# Around Glu68: how a nanobody meets a helical surface

The most distinctive residue of this site is Glu68, an acid on a helical face of the target. Near it lie greasy residues (Leu32, Leu35, Val36, Ala64, Met72), a positive one (Lys65) and a second acid (Glu75). A binder here has to satisfy charge and cover grease at once.

The target is 4a-hydroxytetrahydrobiopterin dehydratase from Cytophagia, possibly one domain of it.

Target sequence: MMWETKENKLYKKFKFADFTQAIKFINQIAELANLVNHHPSILNNYNVVEIWLCTHDDNNQITAKDHELANMINEIK

The binder is a nanobody, numbered sequentially along its chain.

Starting design: EVQLVESGGGLVQAGGSLRLSCVASGIGSSLDRMAWYRQPPGNERDWVATIVGGRTIYADSVKGRFTVSRDNAKNTLYLQMNSLEPEDTATYYCWDSKRDIWGQGTLVTVSS

Co-folded model of the target and the binder:
């Protein structure tokens, strides 16, 4: 599944079997975000997680940092 | 004033191998947080692999074929590319994501 460009942000929606799996995914994202010091916007509703990425320091535009984190998130199992 | 210089690109037949080098220089340079990107002709730049925090993470398209390594004594990052395919044809860039510094790129052409 590819990340979409929405209003100058990278966006992707993930769906899980239950809330526990959604929270586990969010914690894995937090580990990656802290490792690279680049943090997404995260919305969780029960078993659904939505992610937005952009770079605030670069006028809220999509940069290589956003693509890097997006790709790392895709590798979470 | 960190600088990155890529080398090792060239023409190679499909199924072949090539090793790219990225030499980092300048005061404060380090290989702790680096990435490889590639730009196929006429297309956007694509992420290939990242090395950060002792981990190496690969794009699915290259996993199992490409290996990132580093030699801190030589301040050099490597990309070993095996089982090359025509779709791997691109200009390859190394990126110091911590400092937002790119190299000039090295062209890899994979012929059928």
């Amino acid at each position: 599944m590819m990340w979409e460009t929405k209003e100058n942000k990278l966006y992707k929606k993930f769906k899980f079997a239950d809330f526990t799996q959604a929270i586990k995914f969010i914690n894995q994202i937090a580990e990656l975000a802290n490792l690279v010091n680049h943090h997404p916007s995260i919305l969780n509703n029960y078993n659904v997680v939505e992610i937005w990425l952009c770079t605030h320091d670069d006028n809220n535009q999509i940069t290589a940092k956003d693509h890097e984190l997006a790709n790392m998130i895709n590798e979470i199992k | 004033e960190v600088q990155l210089v890529e080398s090792g690109g060239g023409l190679v037949q499909a199924g072949g191998s090539l090793r790219l080098s990225c030499v980092a220089s300048g005061i404060g340079s380090s290989l702790d947080r680096m990435a490889w990107y590639r730009q196929p002709p006429g297309n956007e730049r694509d992420w290939v692999a990242t090395i950060v925090g002792g981990r190496t993470i690969y794009a699915d398209s290259v996993k199992g074929r490409f290996t990132v390594s580093r030699d801190n004594a030589k301040n050099t990052l490597y990309l070993q590319m095996n089982s090359l395919e025509p779709e791997d044809t691109a200009t390859y860039y190394c990126w110091d994501s911590k400092r937002d510094i790119w190299g000039q790129g090295t062209l890899v052409t994979v012929s059928s």

In the starting model, the binder's Arg33 and Thr50 both engage Glu68, Ile57 covers Met72 and Glu75, and Trp95 lies over Ala64, Lys65 and Glu68. Everything here, structures and outcomes alike, is computed from predicted complexes and judged at the interface; nothing is measured.

## The CDR3 loop and the edge of CDR2

What happens when a small polar residue in CDR3 becomes long and positive, through the mutation p.Ser97Lys? The predicted effect is neutral, so the starting design remains the running best. Ser97 makes only slight contact with the target's Lys65 and Glu68, whereas Lys97 forms a salt bridge with Glu68 and covers Val36. The whole pose shifts, though, and the binder's Arg33 moves its packing from Val36 to Leu35. Perhaps the new charge pair is offset by this rearrangement.

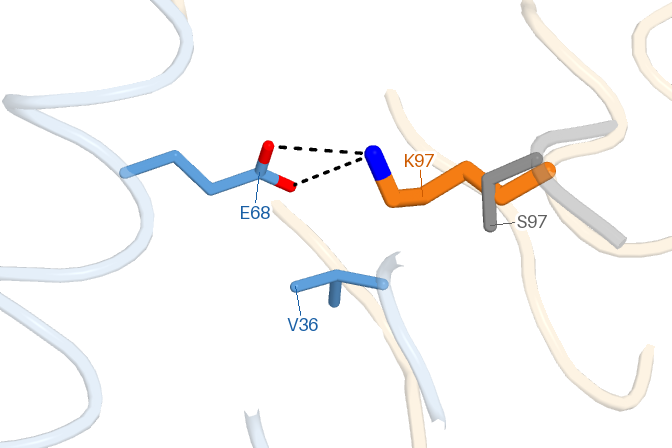
The mutation p.Ser97Lys with the target's Val36 and Glu68; the old side chain is gray, the new one orange and the target's residues blue, with the old binder laid onto the new pose. The close-ups each come from a single predicted structure, whose polar contacts are dashed; some don't hold up in repeat predictions, and the text doesn't count them.

Can CDR2 give up a methyl group at its far end, as in p.Ala59Gly? By the score this design is level with the running best, which stays unchanged. Both Ala59 and Gly59 only graze the target's Glu75. Elsewhere, the binder's Tyr37 loses a hydrogen bond to the backbone of Ala64, and Trp102 loses its packing on that same residue. The local change is probably too small to matter much.

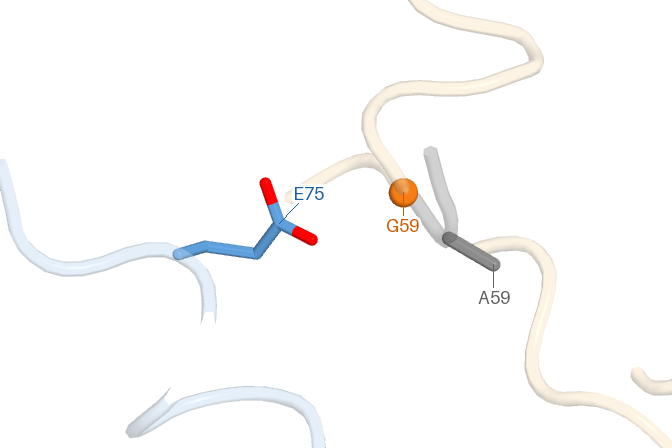
The mutation p.Ala59Gly beside the target's Glu75.

## CDR1 at position 33

Would an aromatic ring serve better than a long, charged chain in CDR1, as p.Arg33His proposes? The predicted effect is positive, and this design becomes the running best. Arg33 hydrogen-bonds to the backbone of the target's Val36, packs on that residue and forms a salt bridge with Glu68. His33 keeps the packing on Val36, and both hydrogen-bonds to Glu68 and packs on it. The flat ring may suit a spot where grease and acid adjoin. The binder's Arg55 also gains a salt bridge with the target's Glu31, so the ring may not deserve all the credit.

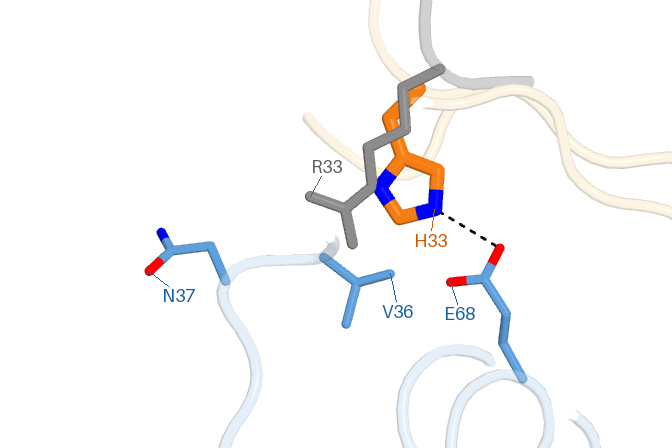
The mutation p.Arg33His with the target's Val36, Asn37 and Glu68.

If polarity is what counts there, could a smaller amide do the job, through p.His33Asn? By the score it is far inferior, and His33 stays. The histidine's contacts with Val36 and Glu68 are the ones at stake, but the model no longer places this complex with confidence, so new contacts cannot be read. Asparagine is polar but has no aromatic ring, which may leave Val36 poorly covered.

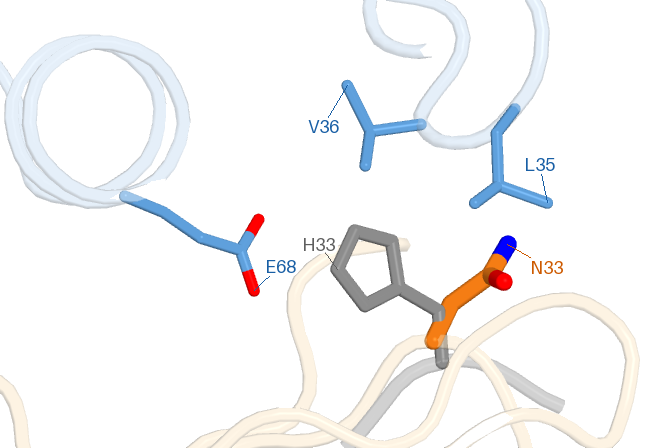
The mutation p.His33Asn laid onto the earlier design's pose, with the target's Leu35, Val36 and Glu68.

## CDR2 at position 50

How does the start of CDR2 respond to a rigid residue, in p.Thr50Pro? The predicted effect is strongly negative, and the running best keeps its threonine. Thr50 hydrogen-bonds to the target's Glu68 and packs on Glu68 and Met72. The proline version has no reliable predicted pose. Its side chain cannot hydrogen-bond, so a likely cost is the loss of that polar link to Glu68.

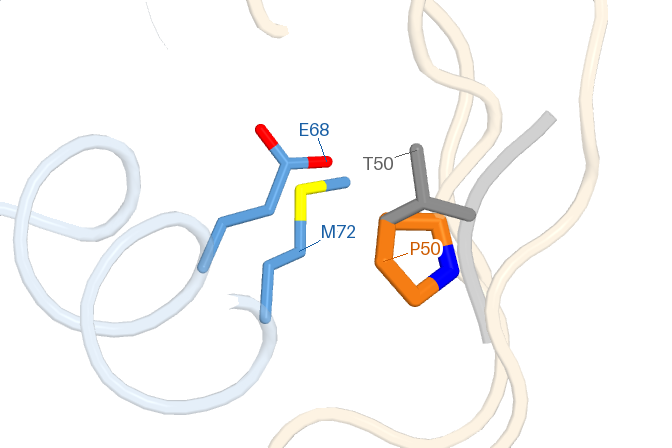
The mutation p.Thr50Pro laid onto the earlier design's pose, with the target's Glu68 and Met72.

An acid invites a base, so what about p.Thr50Arg? This design is far inferior by the score and is not carried forward. The threonine's contacts with Glu68 and Met72 are again in question, and again the prediction is too uncertain to show what replaces them. Opposite charge alone evidently does not rescue the model; arginine's much greater bulk is a plausible obstacle.

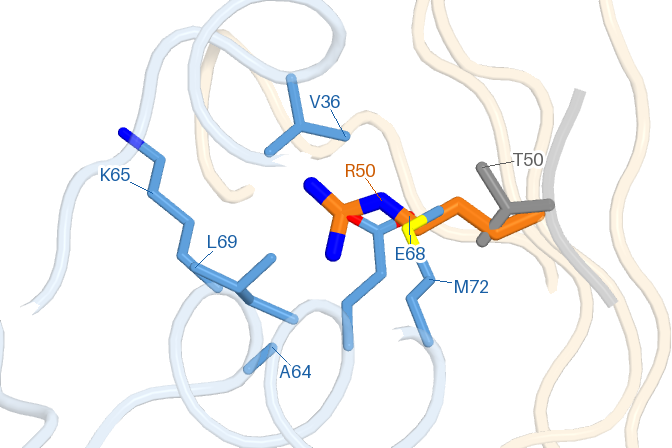
The mutation p.Thr50Arg laid onto the earlier design's pose, with the target's Val36, Ala64, Lys65, Glu68, Leu69 and Met72.

## The rest of CDR1

Could a large aromatic residue at a small position add useful surface, as in p.Ala35Trp? The predicted effect is strongly negative, and Ala35 is retained. That alanine only skims the target's Glu68, and with tryptophan the pose can no longer be trusted. Such a jump in size may simply not fit so close to the interface.

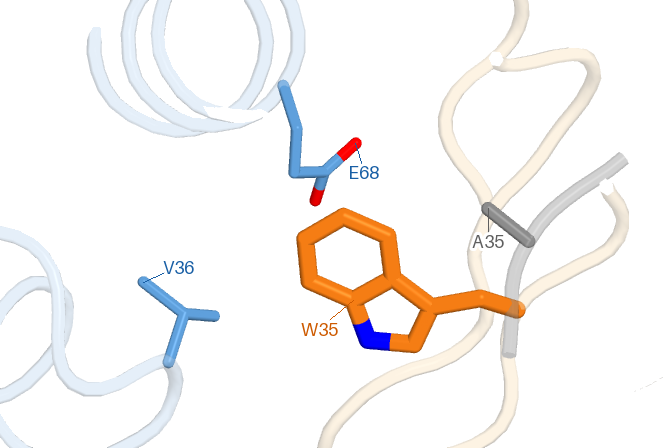
The mutation p.Ala35Trp with the target's Val36 and Glu68.

And what does a hydroxyl matter farther along CDR1, in p.Ser29Ala? Hardly at all: the two designs are equivalent by the score, and the running best stands. Neither Ser29 nor Ala29 holds a steady contact with the target. The binder's Thr50 does lose its packing on Met72, without a visible penalty. A position this detached probably has little direct influence.

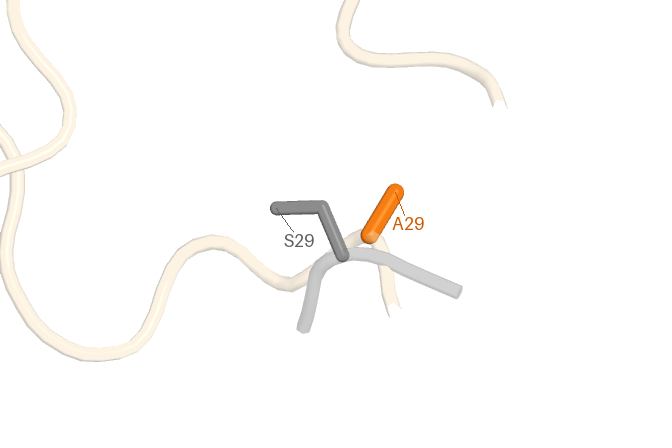
The mutation p.Ser29Ala, with no target residue close enough to be drawn.

## CDR2 near Leu35

What if the glycine in the middle of CDR2 gains an acidic side chain, p.Gly53Asp? The predicted effect is neutral, and the glycine stays in the running best. Gly53 only touches the edge of the target's Leu35, while Asp53 packs on it. Meanwhile the binder's Lys63 comes near the target's Lys77, a pairing of like charges. An acid probably gains little from lying against a greasy leucine.

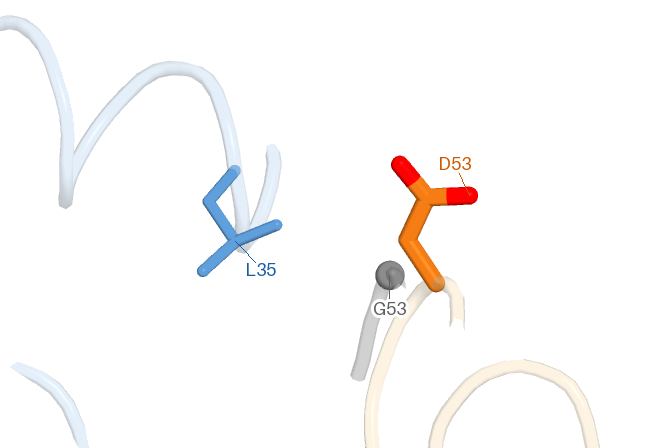
The mutation p.Gly53Asp with the target's Leu35.

## CDR3 and its neighbors

Position 97 returns, now with its side chain removed: what does p.Ser97Gly do? It is superior by the score and becomes the running best, alongside His33. The direct contacts hardly explain this, since Ser97 was only brushing Lys65 and Glu68, and Gly97 still brushes Lys65. Nearby, the binder's Trp47 gains packing on Glu68, while Thr50 loses Met72. Less bulk in the loop may let its neighbors settle better.

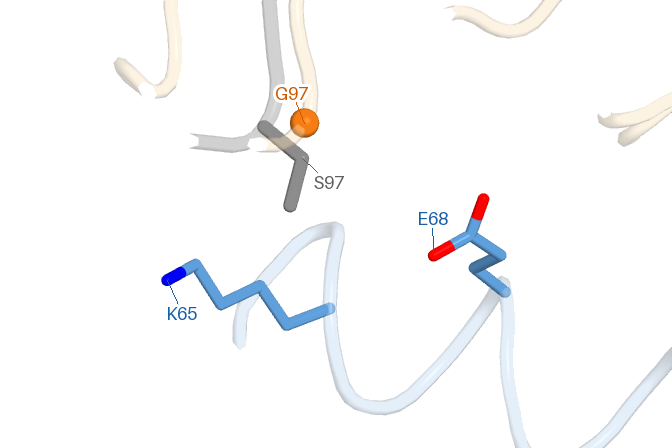
The mutation p.Ser97Gly with the target's Lys65 and Glu68.

Back at position 50, can a longer side chain that still hydrogen-bonds replace threonine, in p.Thr50Gln? The predicted effect is strongly negative, so Thr50 remains. On paper the glutamine looks busy: it hydrogen-bonds to the backbone of the target's Glu68 and to Asn71, and packs on Glu68. But the pose shifts, Tyr37 loses its hydrogen bonds to the backbones of Ala64 and Glu68, and Trp47 loses Glu68. The extra length may be what displaces these partners.

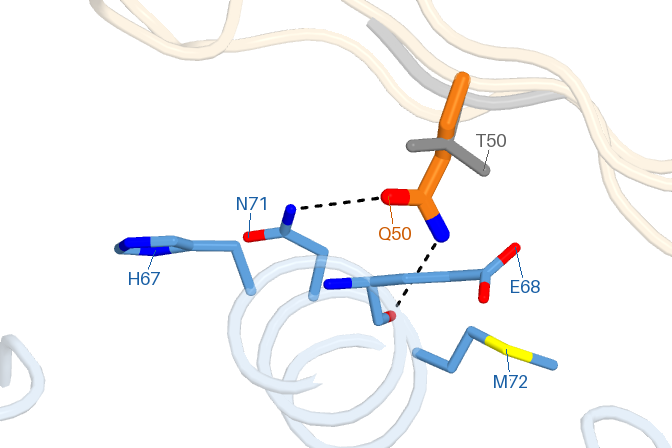
The mutation p.Thr50Gln with the target's His67, Glu68, Asn71 and Met72, and the old binder laid onto the new pose.

With Lys65 close by, would an acid at position 97 be welcome, as p.Gly97Glu tests? By the score it is far inferior, and Gly97 is kept. Glu97 does pack on the target's Lys65, but it also sits near Glu68, negative beside negative. His33 loses its contacts with both Val36 and Glu68. Repulsion between the two acids is a reasonable explanation.

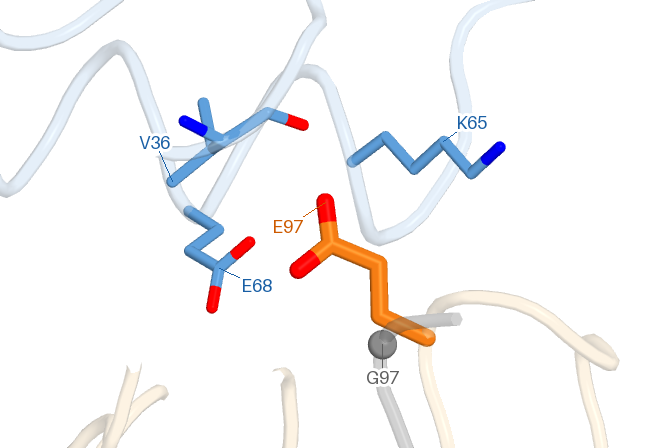
The mutation p.Gly97Glu with the target's Val36, Lys65 and Glu68.

Further along the loop, does p.Asp100Tyr bring a useful aromatic ring? The predicted effect is negative, and the running best keeps Asp100. The aspartate barely reaches the target's Ala64, whereas Tyr100 hydrogen-bonds to Lys65 and packs on it. These contacts look like a gain, so they do not account for the poorer result.

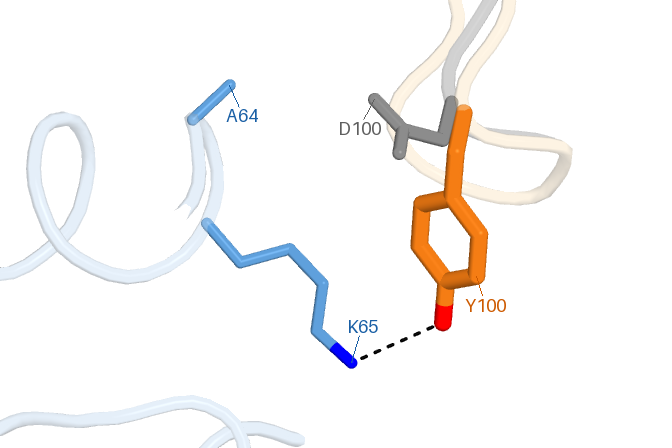
The mutation p.Asp100Tyr with the target's Ala64 and Lys65.

## CDR2 at position 57, and position 33 again

What does a ring offer in place of a branched greasy chain, through p.Ile57Phe? This design is superior by the score and becomes the running best, joining His33 and Gly97. Ile57 packs on the target's Met72 alone; Phe57 reaches Leu32, Leu35 and Met72. The backbone of Asp60 gives up a hydrogen bond to Glu75 in exchange. Broader greasy coverage is the likely benefit.

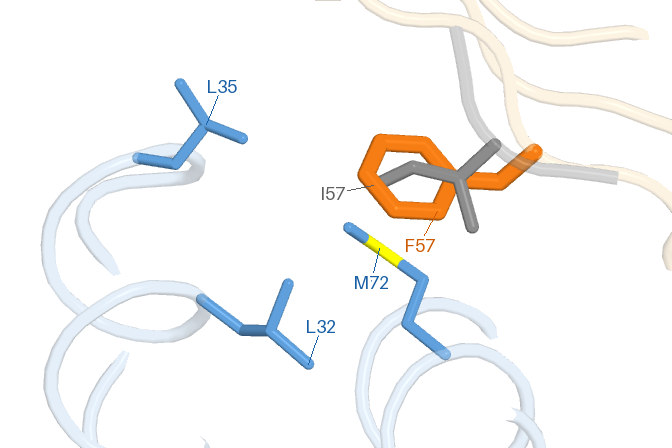
The mutation p.Ile57Phe with the target's Leu32, Leu35 and Met72.

Is any long greasy side chain as good, for instance p.Phe57Met? The predicted effect is negative, and Phe57 stays. Met57 still packs on Leu32 and Met72 but no longer on Leu35, even though Thr50 regains Met72. The flexible chain probably covers this patch less fully than the ring.

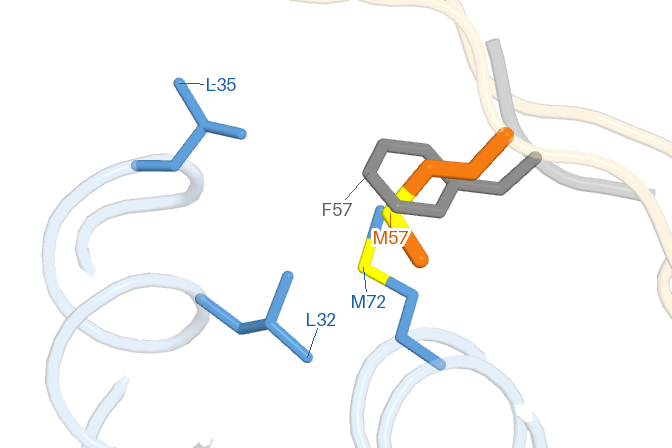
The mutation p.Phe57Met with the target's Leu32, Leu35 and Met72.

With the surroundings changed, does arginine deserve another chance in CDR1, p.His33Arg? It is inferior by the score, and the histidine remains. Arg33 again hydrogen-bonds to the backbone of Val36, packs on that residue and pairs its charge with Glu68, but it gives up the histidine's packing on Glu68. That lost coverage may outweigh the salt bridge.

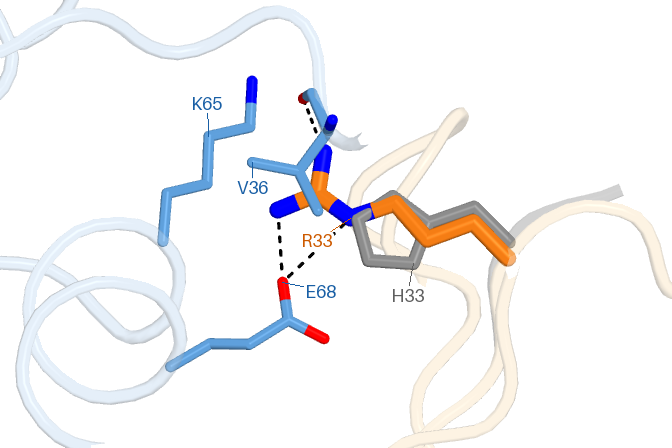
The mutation p.His33Arg with the target's Val36, Lys65 and Glu68.

Finally for CDR2, how does the greasy patch receive a charge, in p.Phe57Glu? The predicted effect is strongly negative, and the running best is unchanged. Phe57's contacts with Leu32, Leu35 and Met72 shrink to Met72 alone. An acid is a poor match for such greasy surroundings, which probably explains much of the drop.

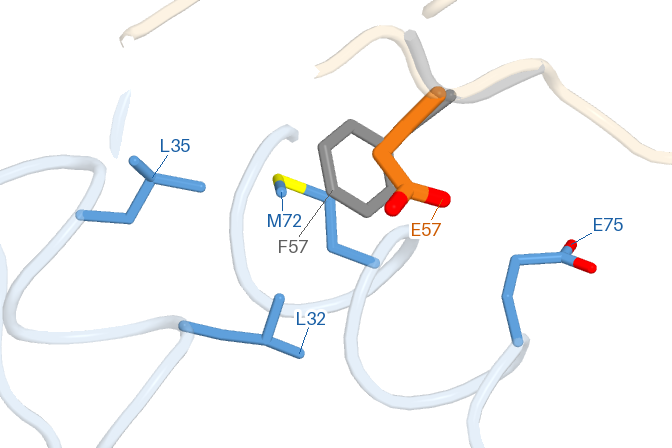
The mutation p.Phe57Glu with the target's Leu32, Leu35, Met72 and Glu75.

## The whole interface

The overall best design carries p.Arg33His, p.Ser97Gly and p.Ile57Phe. By the score it is far superior to the starting design, though its predicted interface is only moderately confident, and whether it truly binds is unknown.

Final design: EVQLVESGGGLVQAGGSLRLSCVASGIGSSLDHMAWYRQPPGNERDWVATIVGGRTFYADSVKGRFTVSRDNAKNTLYLQMNSLEPEDTATYYCWDGKRDIWGQGTLVTVSS

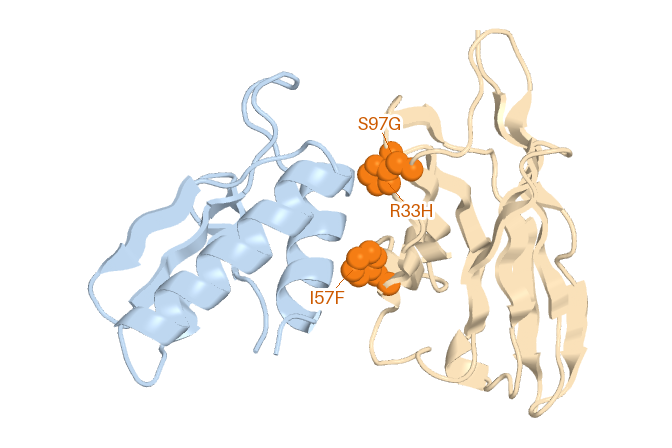
The whole final complex, with the target pale blue, the binder pale orange and the side chains that differ from the start shown as orange spheres.

## What this target wants from a binder

Around Glu68, the predictions favor compact polar contact combined with close packing. At binder position 33, histidine is preferred to arginine in two different backgrounds, and asparagine fares far worse. At position 50, threonine outdoes proline, arginine and glutamine by a wide margin: a small side chain that can hydrogen-bond appears to matter, and extra hydrogen bonds do not make up for a poor fit.

Over Leu32, Leu35 and Met72, they favor a broad, greasy ring at position 57. Phenylalanine surpasses isoleucine and methionine, and glutamate is a poor choice.

In CDR3, glycine is favored at position 97, though the contacts only partly show why. An acid there should be avoided, while lysine did no better than serine in the starting design. Aspartate is preferred to tyrosine at position 100, for reasons that remain unclear. Position 35 favors staying small, at least compared with tryptophan.

Positions 29, 53 and 59 tolerate the single changes tried and offer little leverage. Tyr37, Trp47, Trp95 and Trp102 also contact the target in the final model, as does Lys63, which pairs with Glu75. None of these was varied, so their importance is suggested by their contacts alone. The broad lesson is to match Glu68 without crowding it, cover the greasy patch fully, and count a new contact as helpful only if the rest of the interface holds.